Designing a minibinder against an Archaeoglobales phosphoesterase

The target is a phosphoesterase from Archaeoglobales.

Target sequence: MKILVLSDTHIPERALKIPDEITAFLKRGVDLIVHAGDLTGESVLNTLKSFGKVVAVRGNMDYLSLPKQETFEVGNLKFGVYHGHGVYPRGDRRQLTEIALEMGVDVLITGHTHSPDVYEGEVLILNPGSATGAWGGGGGSGIPSFMVLNVEGREITVDLYEIRDKLSLKRFKFEL

Starting binder sequence: QEEVEELPGELEVENKREATDEDIQEAAEDFIDALEALDEIEEEKRGRRGRRRGYEYRPVDRSPDNKTVRIIVYRVQ

Folding the sequences together gives this model.
């Protein structure tokens, strides 16, 4: 089962469009699309929905009526989605782990930091970074990034894509 | 001996265990699929089909514990 994960698009306030690299994946097909918040335009949500099923949560800059958190199951893993704007400092792994444990999930997808992260502690924490490379309040990588997850049973492959001058991929494999 | 071939991208496999040849092949093939999908979009924007391009890959660096492998992907004529 293939999941495309993006976050922090900030369209139209900070970026013009979803990168072609992401649209290329969506056109080839995925089973689920996750947006971890800060869209902010309804056009982003409508575009993603035109490609398939979308799970989206509300970020700190969003005006859309979206839930603060979502959970779902794929394979034998339970996933949570939470933007992370209640966590200080930004991206603090201990606090995110506590939130994930309270949600009862194996994997937490988060955003807010505008910097990708793949962290295996008691829970697998995944942050796709900013899909558009938009600047965030506390910084950010400045590099557009997204993830593609492949889930089979309790095995998960995490493909972190970064869009620099050229596309790059970092692949991680976990059994949870 | 011609121009240095353009590198369309790089990928890295980071495993908790030693990376097998199968792990490397799977990652490279998925990355090449991504590059081909992007090529299709670029061709659509130009309104024409260019010549088909093939991709090959080659591992170039391994960590001492063989858990991390860096792979280059390049176009062939």
């Amino acid at each position: 089962m293939k999941i495309l994960v993006l976050s922090d698009t900030h369209i139209p306030e900070r970026a013009l469009k979803i990168p072609d690299e992401i649209t290329a994946f969506l056109k080839r097909g995925v089973d689920l699309i996750v947006h971890a918040g800060d869209l902010t335009g309804e056009s982003v949500l409508n575009t993603l929905k035109s490609f398939g099923k979308v799970v989206a949560v509300r970020g700190n800059m969003d005006y859309l009526s979206l839930p603060k958190q979502e959970t779902f199951e794929v394979g034998n893993l339970k996933f949570g989605v939470y933007h992370g704007h209640g966590v200080y400092p930004r991206g603090d792994r201990r606090q995110l782990t506590e939130i994930a444990l309270e949600m009862g999930v194996d994997v937490l997808i988060t955003g807010h930091t505008h910097s990708p992260d793949v962290y295996e502690g008691e829970v697998l924490i995944l942050n796709p970074g900013s899909a558009t490379g938009a600047w965030g309040g506390g910084g950010g990588s400045g590099i557009p990034s997204f993830m593609v997850l492949n889930v089979e049973g309790r095995e998960i492959t995490v493909d972190l894509y970064e869009i620099r001058d050229k596309l790059s991929l970092k692949r991680f494999k976990f059994e949870l | 001996q011609e121009e240095v071939e353009e590198l369309p991208g790089e990928l890295e496999v980071e495993n908790k265990r030693e990376a097998t040849d199968e792990d490397i092949q799977e990652a490279a093939e998925d990355f090449i699929d991504a590059l081909e999908a992007l090529d299709e979009i670029e061709e659509e924007k130009r309104g024409r089909r260019g010549r088909r391009r093939g991709y090959e890959y080659r591992p170039v660096d391994r960590s001492p514990d063989n858990k991390t492998v860096r792979i280059i992907v390049y176009r062939v004529q």

Nothing here comes from measurement: every structure and every effect on binding is predicted.

Mutant 1. Problem: Suppose someone swaps E26Q/A27E into the starting design, our first reference. Would that be an upgrade for binding? Solution: No, it is predicted to be a large downgrade. In the binder's helix, E26 forms a salt bridge with target K173, and A27 rests against target R171. Q26 has no lasting contact, while E27 pairs with K173 and no longer packs on R171. Binder E10 and V13 gain contacts, but L7 loses a hydrogen bond and K16 and D23 lose their salt bridges, which suggests that the whole interface shifts. The reference stands.

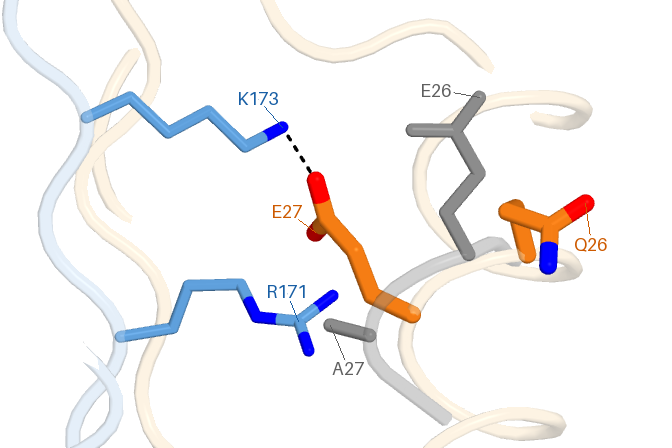
E26Q/A27E near target R171 and K173, with old side chains in gray, new ones in orange and target residues in blue. Dashes in these pictures mark polar contacts in a single prediction; the description keeps to bonds found in a majority of the models.

Mutant 2. Problem: Does L11V/P59V do anything to binding at all? Solution: Yes, it strengthens predicted binding. Position 11, in the binder's first strand, packs against target L169 as either leucine or valine. Position 59, in the second strand, has no steady contact either way. Binder A34 loses its packing on target Y161, so the contacts do not explain the gain. Valine suits strands and may steady either site. This mutant becomes the reference.

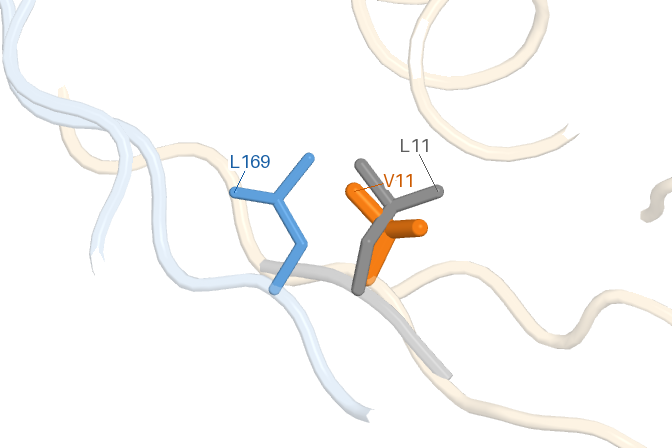
L11V beside target L169.

Mutant 3. Problem: Is E26R/A27K likely to strengthen binding? Solution: No, it is expected to weaken it greatly. The mutant cannot be placed on the target with confidence, so its contacts are unknown. Both replacements put positive charge where the reference helix meets target K173 and R171, making repulsion and crowding plausible causes. Neither is kept.

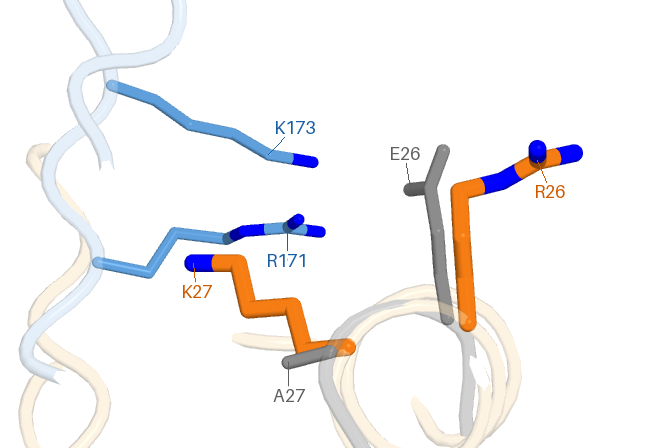
E26R/A27K laid onto the reference pose, with target R171 and K173.

Mutant 4. Problem: Is the L7F/E22Q mutant a weaker or stronger partner for the target? Solution: Apparently neither, going by the prediction. Binder L7, in the first strand, only grazes target K166, whereas F7 packs against it and makes a backbone hydrogen bond. Helix position 22 has no stable contact before or after. Binder E10 gains a backbone bond to target L167 while binder L35 loses its packing there, so gains and losses may cancel. The reference is unchanged.

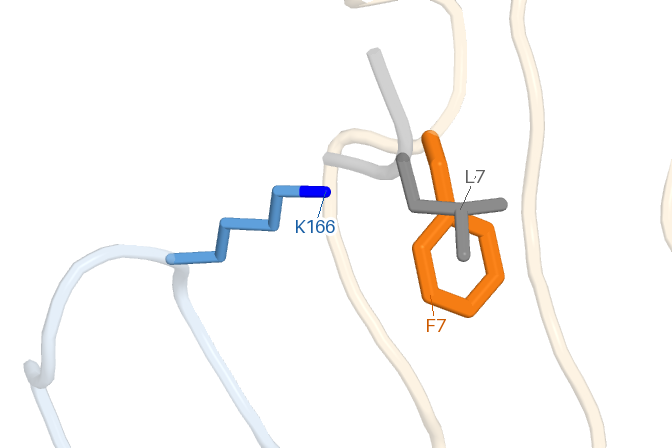
L7F beside target K166.

Mutant 5. Problem: Which better describes G9E/R51N, a stronger binder than the reference or a weaker one? Solution: A weaker one, as modelled. In the binder's first strand, G9 lightly brushes target K166 and L167, and E9 packs on K166 without forming a salt bridge. Loop position 51 holds no steady contact in either form. These contacts leave the decline unexplained, and both replacements are dropped.

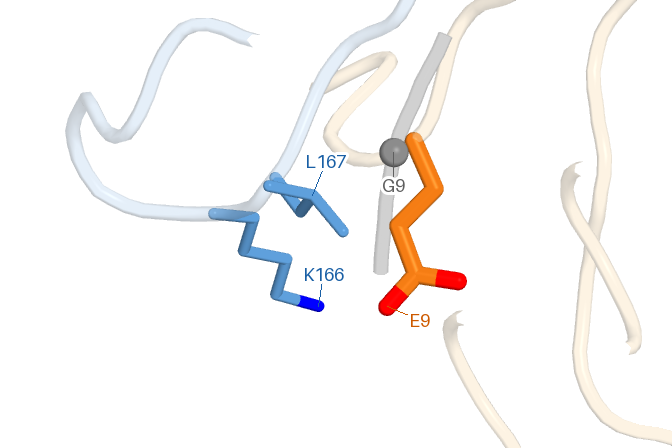
G9E near target K166 and L167.

Mutant 6. Problem: Can you tell whether G9V/A27W affects how the binder binds the target? Solution: It seems to: predicted binding weakens sharply. No reliable bound arrangement emerges. Both replacements enlarge small binder residues, G9 near target K166 and L167, and A27 against target R171. Tryptophan may be too bulky for the alanine's space, though the valine could also contribute. The reference stays.

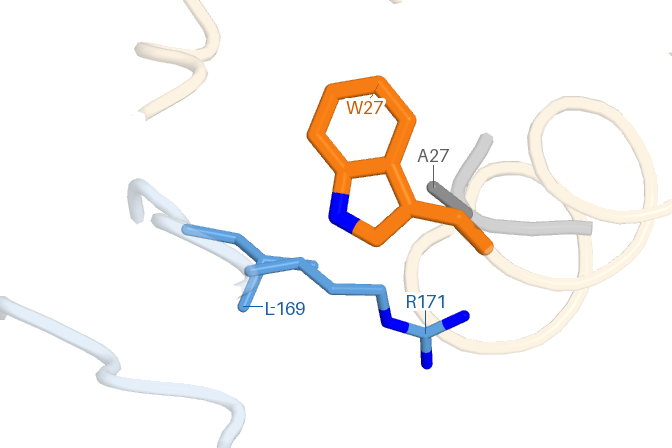
A27W near target L169 and R171.

Mutant 7. Problem: Suppose someone swaps in P8M/E12I. Would that be an upgrade for binding? Solution: Yes, a predicted upgrade. Both sites lie in the binder's first strand, where position 8 remains in marginal contact with target K166 and L167. I12 keeps the backbone hydrogen bonds to target L169 and R171 and the packing on K170, but gives up the salt bridge to that lysine. Isoleucine may suit both the strand and the lysine's hydrocarbon stem, and removing proline may also help the strand. The credit cannot be divided, and the pair enters the reference.

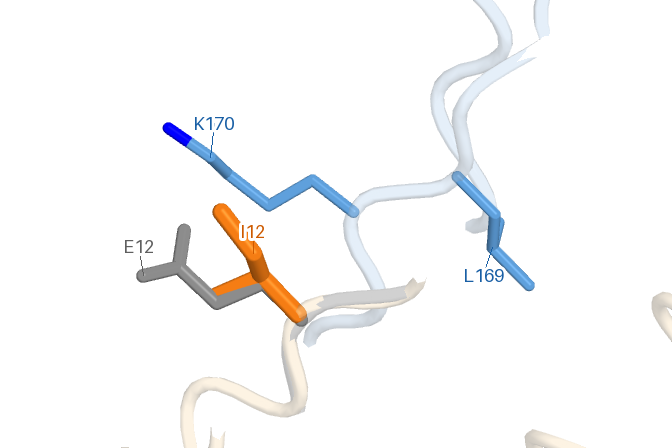
E12I with target L169 and K170.

Mutant 8. Problem: Does D33E/E42R do anything to binding at all? Solution: Not really, the computed effect is neutral. In the binder's helix, E33 turns a glancing contact with target R28 into a salt bridge, and R42 reaches target E21 from a previously unengaged position to form another. However, binder E40 loses its bridge to R28. Exposed charge pairs compete with water, so rearranging them may yield little. Neither replacement is adopted.

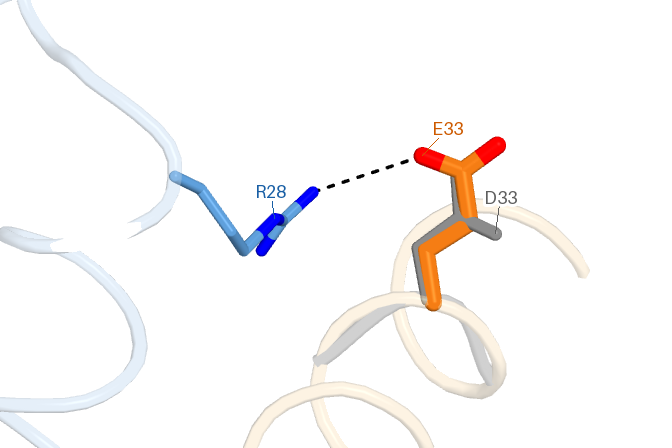
D33E beside target R28.

Mutant 9. Problem: Is E14P/K16G likely to strengthen binding? Solution: No, the prediction is that it weakens it. Binder E14, in the first strand, packs on target K170 and F172 and bonds to the backbone of R171. Proline, which lacks an amide hydrogen, retains only the F172 contact. In the adjoining binder loop, G16 loses the lysine's salt bridge to target E120 and its packing on F174. Binder R17 also comes near the like-charged target K173. Any of these could matter, and the reference is retained.

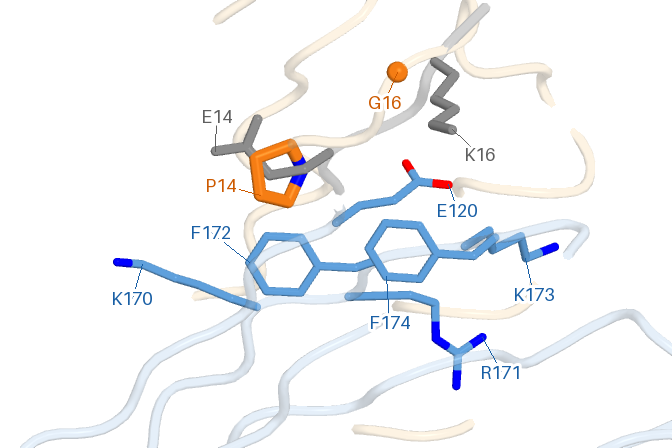
E14P/K16G with target E120, K170, R171, F172, K173 and F174.

Mutant 10. Problem: Is L7F/D33E a weaker or stronger partner for the target? Solution: Neither, it appears from the model. Binder F7 again packs on target K166, which leucine only skims. Helix position 33 stays at the fringe of target R28, this time without a salt bridge. The extra packing brings no evident benefit, and the mutant is set aside.

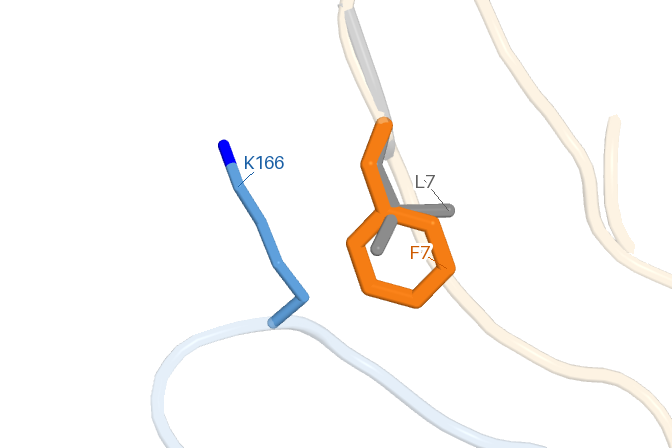
L7F next to target K166.

Mutant 11. Problem: Which better describes L7F/I41V, a stronger binder than the reference or a weaker one? Solution: Neither; it is predicted to bind equivalently. In the binder's helix, I41 lies against target D20, T23, A24 and K27, while the shorter valine reaches only D20 and A24. Binder F7 packs on target K166, and binder K16 loses touch with target F174. The lost packing may be minor or offset by F7. The reference holds.

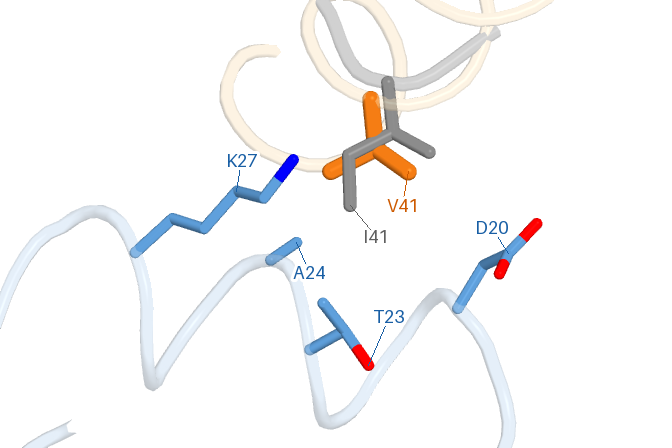
I41V with target D20, T23, A24 and K27.

Mutant 12. Problem: Can you tell whether E36K/A37D affects binding? Solution: It doesn't appear to in the prediction. Along the binder's helix, K36 loses the glutamate's faint contact with target R28. D37 exchanges alanine's packing on target A24 and R28 for a salt bridge to R28, while binder E40 loses its own. The arginine seems merely to change partners, and the pair is not kept.

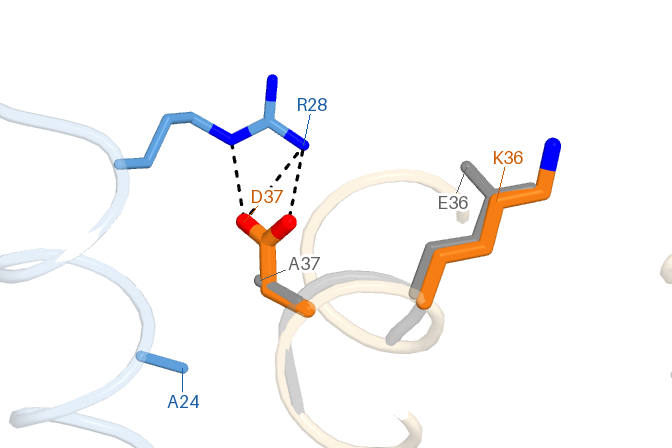
E36K/A37D near target A24 and R28.

Mutant 13. Problem: Suppose someone swaps in D23E/K45R. Would that be an upgrade? Solution: No, predicted binding is more of a wash. Both helix replacements preserve charge. Binder position 23 still pairs with target K173, and position 45 still pairs with target D20 while sitting near the positive target K17. Charge may matter more than shape at these sites. The reference remains.

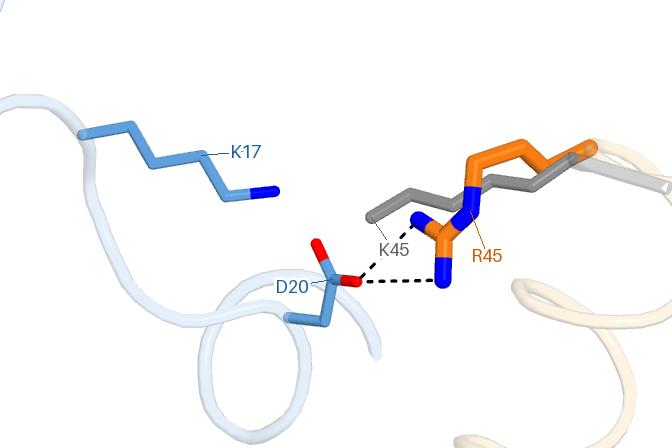
K45R with target K17 and D20.

Mutant 14. Problem: Does L7F/D61E do anything to binding at all? Solution: Not really, it is modelled as neutral. Binder F7 once more turns a light touch on target K166 into packing, and position 61, in the second strand, has no lasting contact as either acid. A ring against this target loop seems to offer little. Neither replacement goes forward.

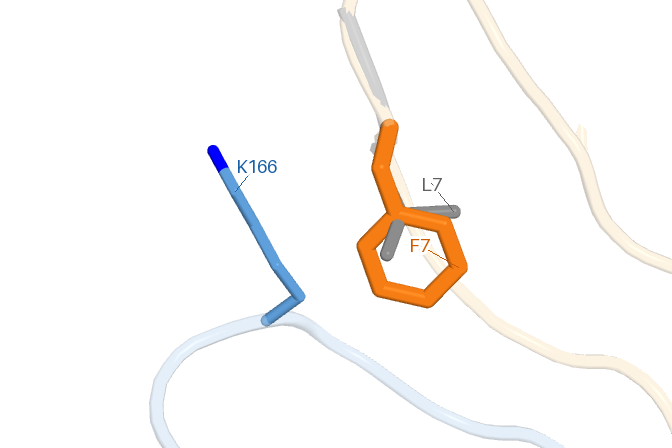
L7F alongside target K166.

Mutant 15. Problem: Is E14Y/E40D likely to strengthen binding? Solution: No, it is expected to be neutral. Binder Y14 preserves the glutamate's packing on target K170 and F172 and its backbone bond to R171. In the helix, D40 maintains the salt bridge to target R28. Set beside the proline in mutant 9, this suggests that position 14 needs backbone pairing and packing more than charge. The reference is unchanged.

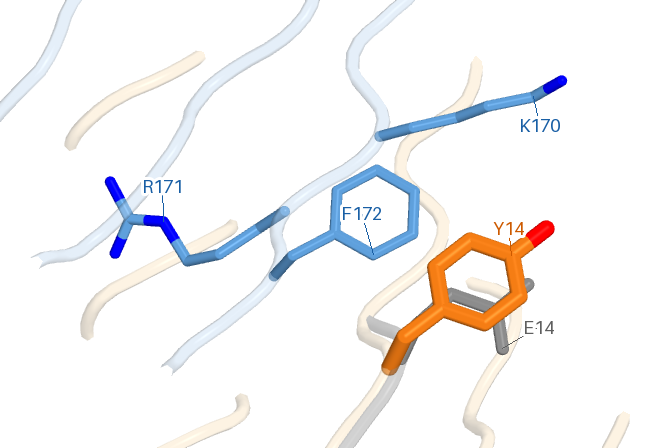
E14Y with target K170, R171 and F172.

Mutant 16. Problem: Is A27Y/E40D a weaker or stronger partner for the target? Solution: Much weaker, according to the prediction. Binder Y27 still packs on target R171, which binder V13 now also meets, and D40 still pairs with target R28. Yet binder E14, K16 and D23 lose their contacts with target K170, F174 and K173, respectively. Since E40D is tolerated in mutant 15, the likelier cause is the tyrosine's bulk pushing its surroundings apart. The mutant is dropped.

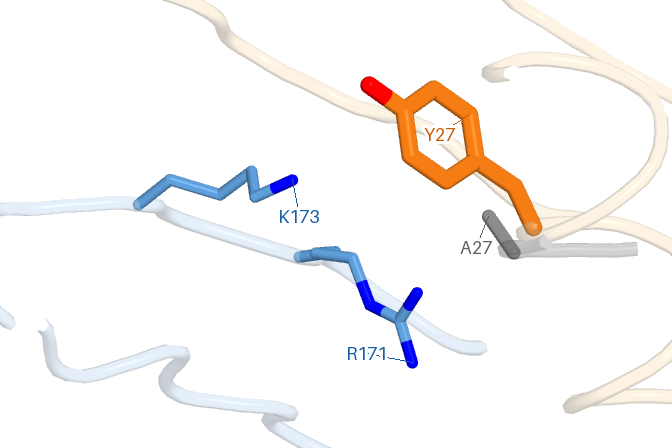
A27Y near target R171 and K173.

Mutant 17. Problem: Which better describes E2N/E56R, a stronger binder than the reference or a weaker one? Solution: Neither; computed binding is about equal. Binder position 2, in a loop, and position 56, in the second strand, make no steady target contact before or after, which probably explains the indifference. Neither replacement is kept.

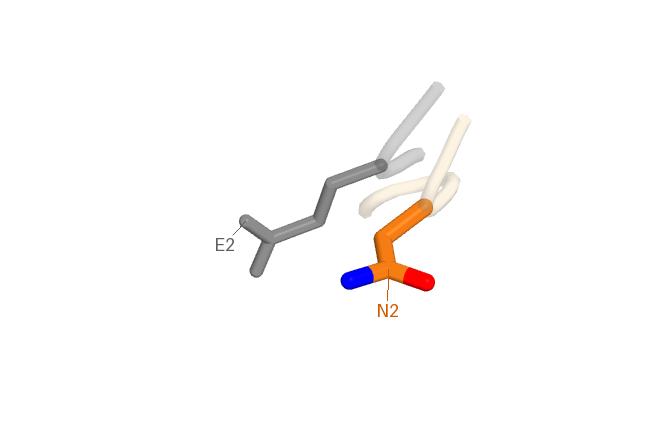
E2N, with no target residue close enough to draw.

The best design overall is mutant 7, which carries P8M/L11V/E12I/P59V. It is predicted to bind far better than the start, and its interface is modelled with confidence.

Final binder sequence: QEEVEELMGEVIVENKREATDEDIQEAAEDFIDALEALDEIEEEKRGRRGRRRGYEYRVVDRSPDNKTVRIIVYRVQ

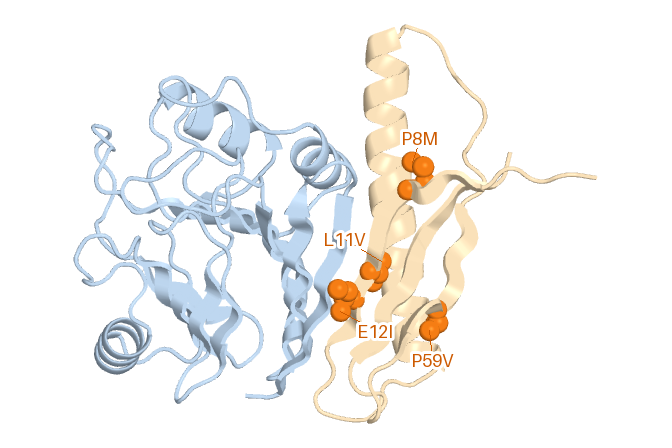
The whole final complex, with the target in pale blue, the binder in pale orange and side chains that differ from the start as orange spheres.

The predictions favor a binder that presents a strand and a helix to this target. The strand pairs with the backbone of target L169 and R171 through binder positions 10, 12 and 14. The branched, hydrophobic V11 and I12 fit here, although each arrives alongside the removal of a proline, which may share the credit. Position 14 accepts glutamate or tyrosine, and binder K16 extends the interface to target E120 and F174.

Along the helix, the favored design places acids at 23 and 26 for target K173, at 30 for R171, at 40 for R28 and at 44 for K27, with a positive side chain at 45 for target D20. Nonpolar side chains supply the packing: binder F31 meets target Y161 and L167 to L169, while binder A34, A37, L38 and I41 lie along the target helix. Several of these, including F31, are never varied, so their importance is inferred from structure alone.

Above all, the predictions favor keeping alanine at binder position 27. Every mutant with a larger residue there, whether acidic, basic or aromatic, fares far worse, though each carries a second replacement. They also argue, less firmly, against replacing binder G9 or combining proline at 14 with glycine at 16. An aromatic ring at 7 or a new acidic partner for target R28 shows no predicted gain.